Side-chain substitutions in a minibinder against an Exiguobacterium RHS repeat protein

The binder covers a surface of strands and loops, rich in tyrosine, tryptophan and leucine, on an RHS repeat domain-containing protein from an unclassified Exiguobacterium. All structures and binding outcomes described here are computational estimates, and none has been measured.

Target sequence: YTWDALGNLTAIQETGGTKAWQFTYDEQGRRIEKRGPNGTIRFHYDGDSNRLLAETDAQGNYIREYVYGANHLLVGLKVDGSWYNYHRNYRGDIVAITDETGTLAAEYTYDSWGKPVTKNVNDEKINDQPIRYASYYYDEDLKLYYLMARYYHPEHAV

Starting binder, a helical protein of 92 residues: SEFERVREELREAIREVQDIFFNFFPEQKEVYERRFDRVMNNMTLLDFARNFRDAMREMKRDLKEAAKAGDAHEILQLMMSPRLMNYLLAFQ

Structure prediction before any mutation:
Amino acid sequence: YTWDALGNLTAIQETGGTKAWQFTYDEQGRRIEKRGPNGTIRFHYDGDSNRLLAETDAQGNYIREYVYGANHLLVGLKVDGSWYNYHRNYRGDIVAITDETGTLAAEYTYDSWGKPVTKNVNDEKINDQPIRYASYYYDEDLKLYYLMARYYHPEHAV
Amino acid sequence: SEFERVREELREAIREVQDIFFNFFPEQKEVYERRFDRVMNNMTLLDFARNFRDAMREMKRDLKEAAKAGDAHEILQLMMSPRLMNYLLAFQ
Repeated sequence: YTWDALGNLTAIQETGGTKAWQFTYDEQGRRIEKRGPNGTIRFHYDGDSNRLLAETDAQGNYIREYVYGANHLLVGLKVDGSWYNYHRNYRGDIVAITDETGTLAAEYTYDSWGKPVTKNVNDEKINDQPIRYASYYYDEDLKLYYLMARYYHPEHAV
Repeated sequence: SEFERVREELREAIREVQDIFFNFFPEQKEVYERRFDRVMNNMTLLDFARNFRDAMREMKRDLKEAAKAGDAHEILQLMMSPRLMNYLLAFQ
């Protein structure tokens, strides 16, 4: 593990293997790029806020687009022209995703720390969507949450 | 007072958690000490302090198991968990 002077994770090297990850941050400390064995993801935010609007590949092709409600609450996801709705429990954890017809597309459960326990995906387009416990971003390939300096106004959460 | 008693119990639990974490990730000491100090210096509600104490006691138990196994990644997963960060970032 490699860290910058602000405590941000900048690199991970697999012990005894060849897998490596690298992360780039903007001046506000927000993660703007993740490079790894499965390719590159670039993160795009709404102005100076911590609201993630989209993820693209290195060529600018959209991977996921995020949909927010009138109160800036994350309510949905667009992938490849298809719309999906997030469903939360009382804590704000993403427990289910439904498609435009209301059909179950994914379900998730977690342990007491937020570590994913079960993942049942019925629609492959969203198999890799990352929003999980308490609506935080989960890097499934690393089994780590991205929580760094992320500005999140949880007046409803705590 | 009850708040001060709980706060002292919380400090002890935090110290034990930090001892394990900083043994595996010494480069994170300054950042996490600052994060813990901020929440400790700004919290005022007894229920918050009780919940935080109980969470730290639970985390200590899980960190001890991970440390016994030499599982540095599990230690990091716990210390970067959203449940812990909800406490540490409450007064940002």

Every substitution is made in the binder, on the current lead, which is initially the starting design.

With glutamate 27 to methionine and leucine 76 to isoleucine, the predicted interaction with the target suffers. In the lead, Glu27 hydrogen-bonds to target Trp3, and Leu76 lies against target Tyr1, Trp3 and Leu144. The variant cannot be placed reliably. Methionine gives up the carboxylate and isoleucine branches closer to the backbone, so either could be responsible.

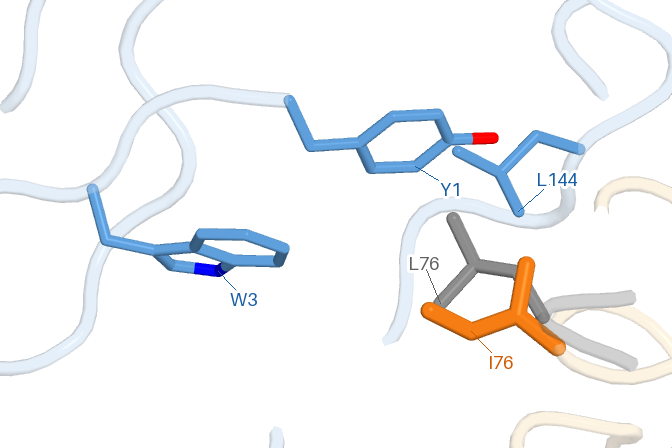
Leucine 76 to isoleucine near target Tyr1, Trp3 and Leu144, with the old side chain gray, the new one orange and target residues blue. The close-ups each come from a single predicted structure, whose polar contacts are dashed; some don't hold up in repeat predictions, and the text doesn't count them.

Modelled binding with alanine 55 to glutamine worsens. Ala55, in helix 3, only grazes target Trp113. A longer polar side chain may crowd that ring, although the variant's position is too uncertain to tell.

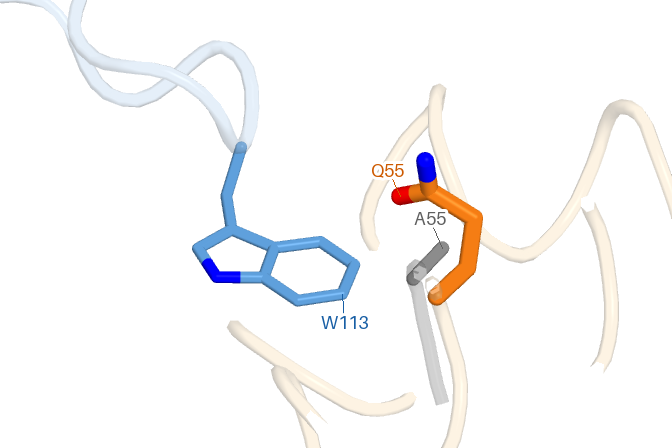
Alanine 55 to glutamine near target Trp113.

Leucine 78 to glutamate is predicted to be detrimental to binding. Leu78, in helix 4, rests against target Trp113, and no dependable arrangement emerges without it. A charged group is probably a poor replacement for hydrocarbon beside the indole ring.

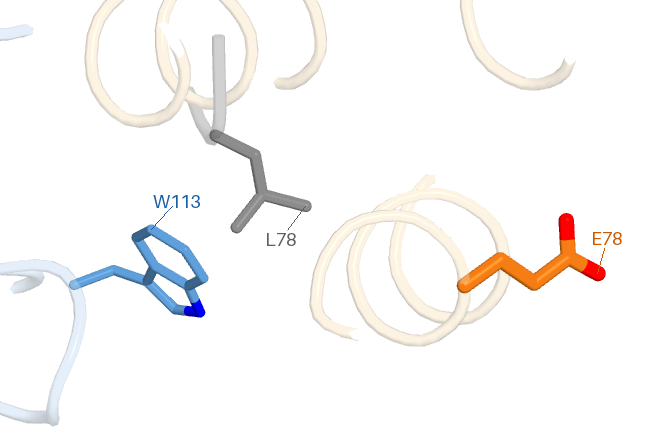
Leucine 78 to glutamate near target Trp113, with the variant overlaid on the earlier design's pose.

When glutamate 58 to methionine and glutamate 74 to tyrosine are introduced, computed binding declines. Glu58 hydrogen-bonds to target Ser112 and touches Trp113, while Glu74 forms a salt bridge with target Lys115. Both carboxylates go at once, and the variant docks only uncertainly, so their contributions cannot be separated.

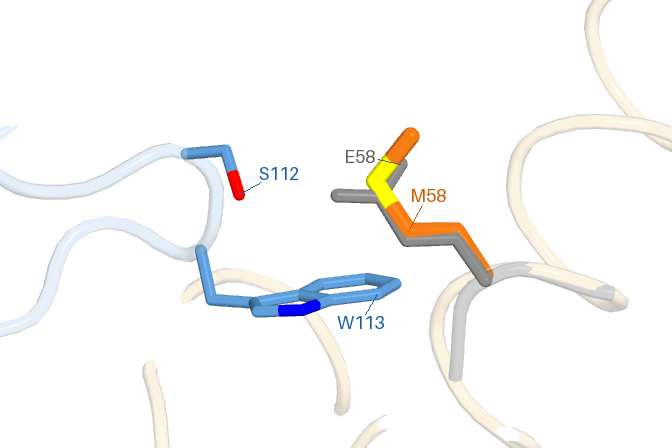
Glutamate 58 to methionine near target Ser112 and Trp113, with the variant overlaid on the earlier design's pose.

Together, glutamate 58 to lysine, leucine 76 to phenylalanine, methionine 80 to glutamine and serine 81 to threonine leave the binder's predicted hold looser. The set reverses the charge facing target Ser112 and adds bulk by Tyr1, Trp3 and Leu144. It also alters Met80, which skims target Trp3, Tyr145 and Leu147, and Ser81, which touches target Trp113. Without a trustworthy model of the complex, the cause stays open.

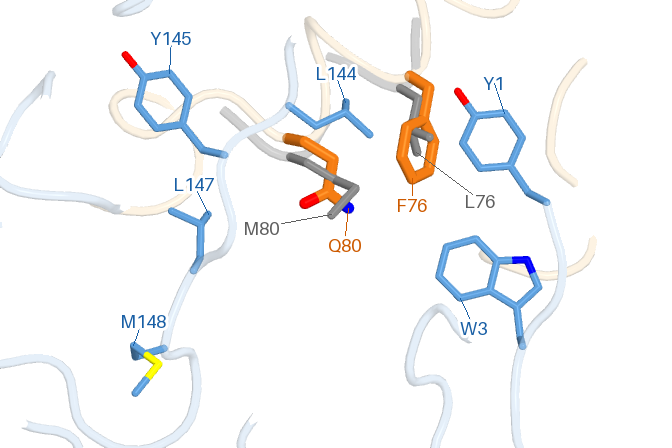
Leucine 76 to phenylalanine and methionine 80 to glutamine among target Tyr1, Trp3, Leu144, Tyr145 and Leu147.

With glutamine 77 to tyrosine and methionine 85 to phenylalanine, the predicted interaction benefits greatly, and this variant becomes the current lead. Gln77 hydrogen-bonds to the backbone of target Lys143. Tyr77 instead bonds to the backbone of target Trp113 and Lys115 and lies against those residues, Leu144 and Tyr145. Phe85 keeps methionine's contact with target Leu147, while Ser81 leaves target Trp113. Tyrosine's ring and hydroxyl plausibly suit a site offering both nonpolar surface and exposed backbone, but the gain belongs to the pair.

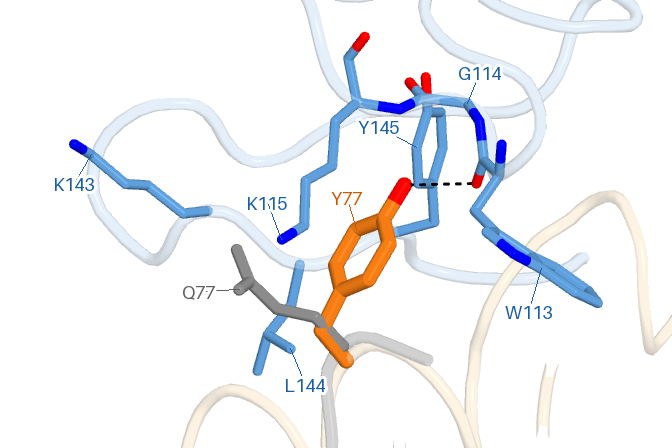
Glutamine 77 to tyrosine among target Trp113, Lys115, Lys143, Leu144 and Tyr145.

Modelled binding with leucine 45 to aspartate, aspartate 62 to lysine, leucine 76 to arginine and asparagine 86 to aspartate improves, and all four are carried forward. Position 45 has no lasting target contact in either form. Lys62 trades a hydrogen bond to target Trp113 for packing against it, Arg76 retains only target Tyr1, and Asp86 preserves the hydrogen bond to target Tyr136. The binder also shifts: Ala55 meets target Trp113, Glu58 gains a hydrogen bond to it, and Met80 reaches target Leu144, while Phe25 and Glu27 lose packing at the target's N-terminus. This comparison cannot credit any one substitution.

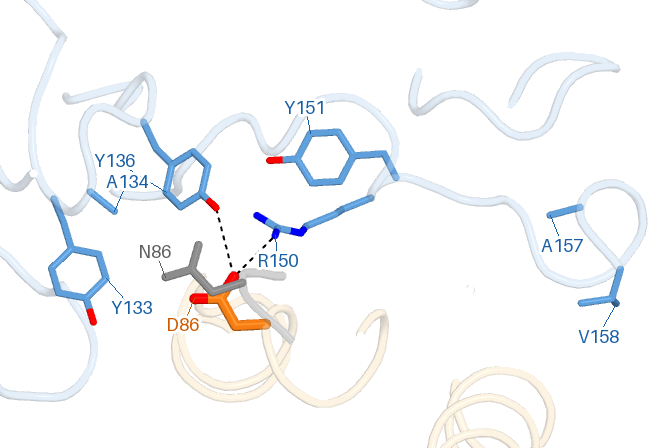
Asparagine 86 to aspartate near target Tyr133, Tyr136 and Arg150.

Glutamate 58 to glutamine is expected to be detrimental to binding, relative to the current lead. Both side chains hydrogen-bond to target Ser112 and Trp113, so the contacts do not explain the loss. The negative charge may itself matter.

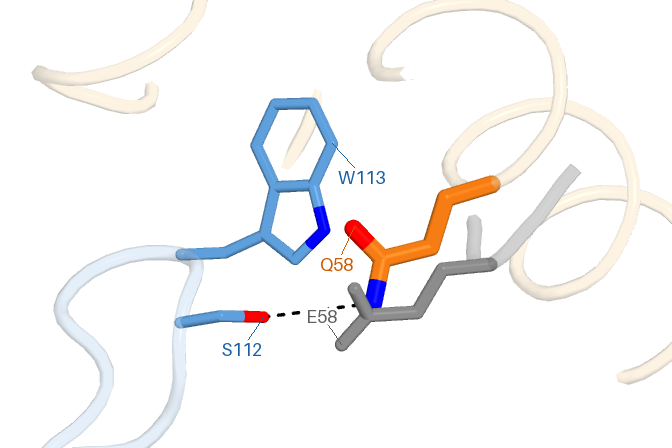
Glutamate 58 to glutamine beside target Ser112 and Trp113.

When alanine 55 to asparagine, methionine 59 to tyrosine, tyrosine 77 to valine and arginine 83 to methionine are introduced, predicted binding declines sharply. All four original residues touch target Trp113. Valine cannot reproduce Tyr77's hydrogen bonds to the backbone of target residues 113 to 115, nor methionine the bond from Arg83 to the backbone of target Ser112. The variant has no credible placement, perhaps because so much changes around one loop.

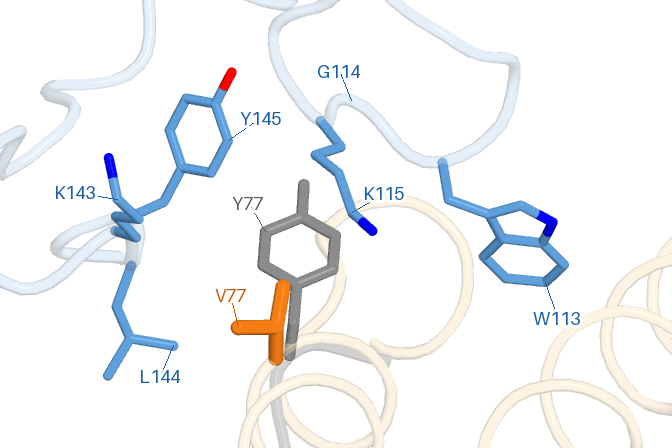
Tyrosine 77 to valine near target Trp113, Gly114, Lys115 and Tyr145, with the variant overlaid on the earlier design's pose.

Leucine 89 to valine leaves the computed hold tighter, and the substitution is kept. Leu89, in helix 5, touches target Tyr152, whereas Val89 makes no consistent contact. Asp86 now packs against target Tyr136, and Met80 leaves target Leu144. The shorter side chain may let the helix settle, though the contacts give no clear reason.

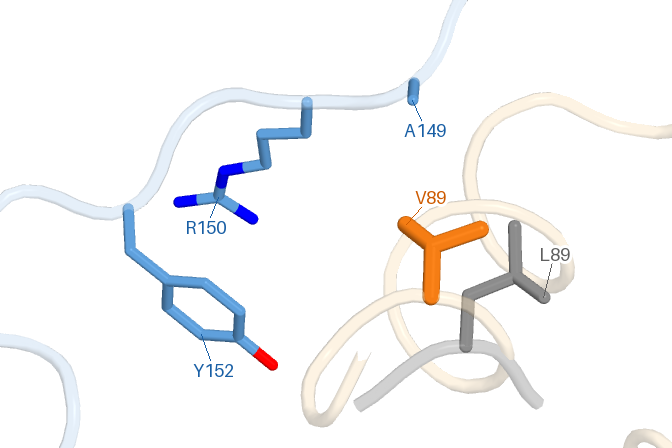
Leucine 89 to valine near target Ala149, Arg150 and Tyr152.

With aspartate 45 to tyrosine, glutamate 58 to methionine, tyrosine 77 to valine and leucine 78 to tryptophan, the modelled interaction suffers badly. Asp45 lies off the interface, but the other changes remove the groups on Glu58 and Tyr77 that hydrogen-bond to the target's Trp113 loop and put a large ring beside Trp113 itself. The resulting complex is too poorly defined to apportion the loss.

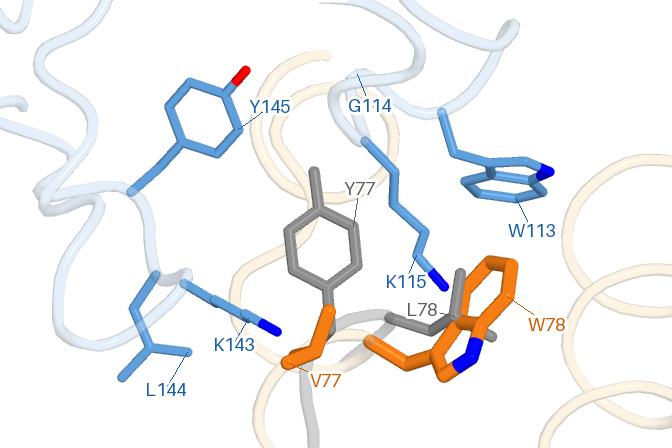
Tyrosine 77 to valine and leucine 78 to tryptophan near target Trp113, Lys115, Leu144 and Tyr145.

Predicted binding with glutamate 58 to phenylalanine and glutamate 74 to tyrosine worsens greatly, and the binder's location becomes uncertain. Phenylalanine cannot match Glu58's hydrogen bonds to target Ser112 and Trp113, and tyrosine cannot form Glu74's salt bridge with target Lys115. Aromatic bulk apparently does not compensate for losing both.

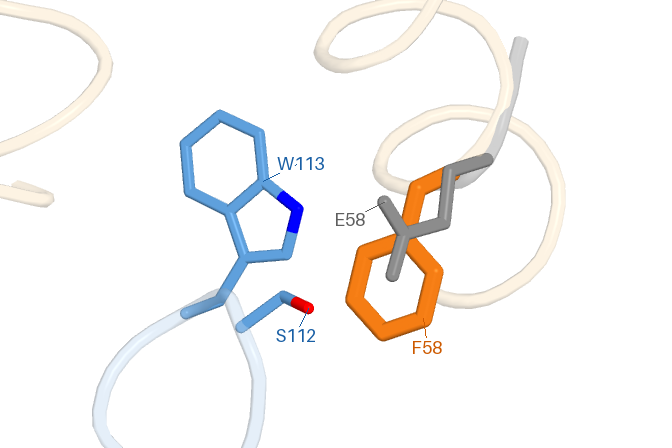
Glutamate 58 to phenylalanine near target Ser112 and Trp113.

Aspartate 86 to asparagine, restoring the starting residue, is predicted to be detrimental to binding. Both side chains hydrogen-bond to and lie against target Tyr136, and Arg83 even gains a bond to target Ser112, so the contacts leave the decline unexplained. A carboxylate may simply accept the tyrosine's hydrogen bond more strongly than an amide does.

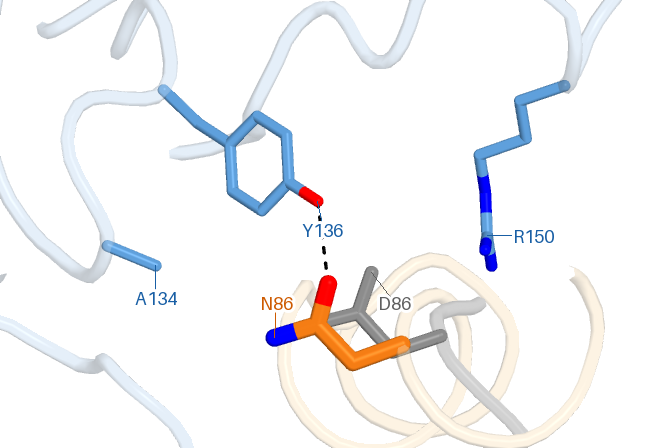
Aspartate 86 to asparagine near target Ala134, Tyr136 and Arg150.

When arginine 76 to leucine, tyrosine 77 to glutamine, phenylalanine 85 to methionine and aspartate 86 to asparagine are introduced, computed binding declines. Leu76 regains target Trp3 and Leu144, but Gln77 abandons the Trp113 loop for the backbone of target Lys143. Phe85 spans target Tyr136, Leu147, Met148 and Ala149 in the current lead, whereas Met85 reaches only Leu147. Asn86 keeps its hydrogen bond to target Tyr136 without the packing, and Glu58 loses its bond to target Ser112. These losses seem to outweigh the recovered contacts.

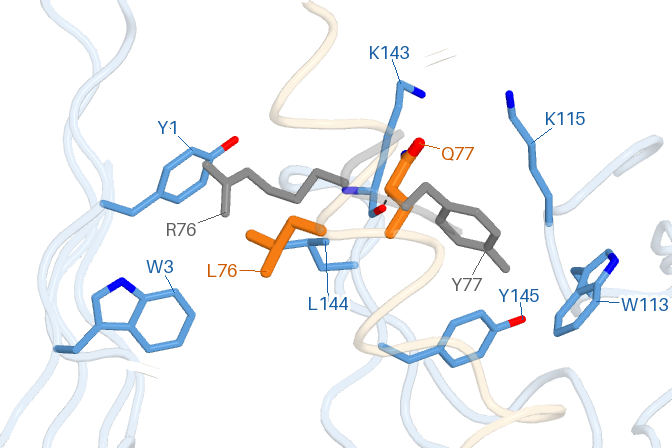
Arginine 76 to leucine and tyrosine 77 to glutamine among target Tyr1, Trp3, Trp113, Lys115, Lys143 and Leu144.

Arginine 76 to leucine alone leaves the predicted hold tighter, and it is retained. Arg76 touches only target Tyr1, while Leu76 also covers Trp3 and Leu144. Phe25 returns to target Tyr1, and Arg83 adds a hydrogen bond to target Ser112. Leucine appears to fit this nonpolar patch better, suggesting that the earlier set containing arginine improved in spite of it.

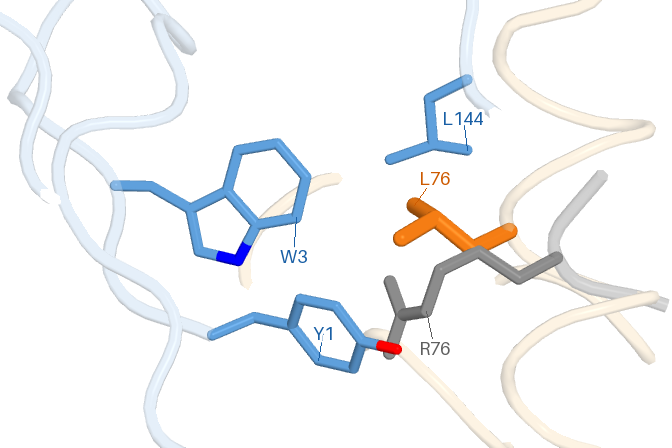
Arginine 76 to leucine among target Tyr1, Trp3 and Leu144.

This last variant is the best overall, with a confidently modelled interface and far better predicted binding than the start. It carries Asp45, Lys62, Tyr77, Phe85, Asp86 and Val89.

Final binder sequence: SEFERVREELREAIREVQDIFFNFFPEQKEVYERRFDRVMNNMTDLDFARNFRDAMREMKRKLKEAAKAGDAHEILYLMMSPRLFDYLVAFQ

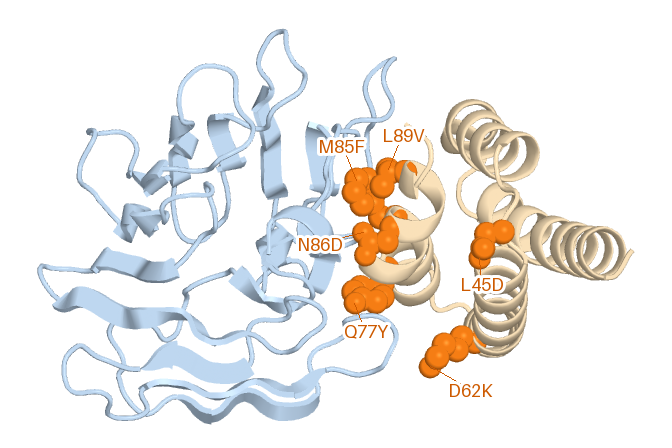
The final complex, with the target pale blue, the binder pale orange and side chains that differ from the start as orange spheres.

The predictions favor a binder that surrounds target Trp113 with Met59, Lys62 and Leu78 and engages its loop through polar groups: Glu58 to Ser112 and Trp113, Arg83 to Ser112, Glu74 to Lys115, and Tyr77 to the backbone. On either side, they favor leucine at binder position 76 against target Tyr1, Trp3 and Leu144, and phenylalanine at 85 against target Tyr136 and residues 147 to 149, with aspartate at 86 and the smaller valine at 89. Tyr77 and Phe85 are supported as a pair, and Met59, Lys62, Glu74 and Arg83 are never varied alone. The predictions argue against neutralizing Glu58 or Asp86, placing arginine at 76 or glutamate at 78, and lengthening Ala55 to glutamine.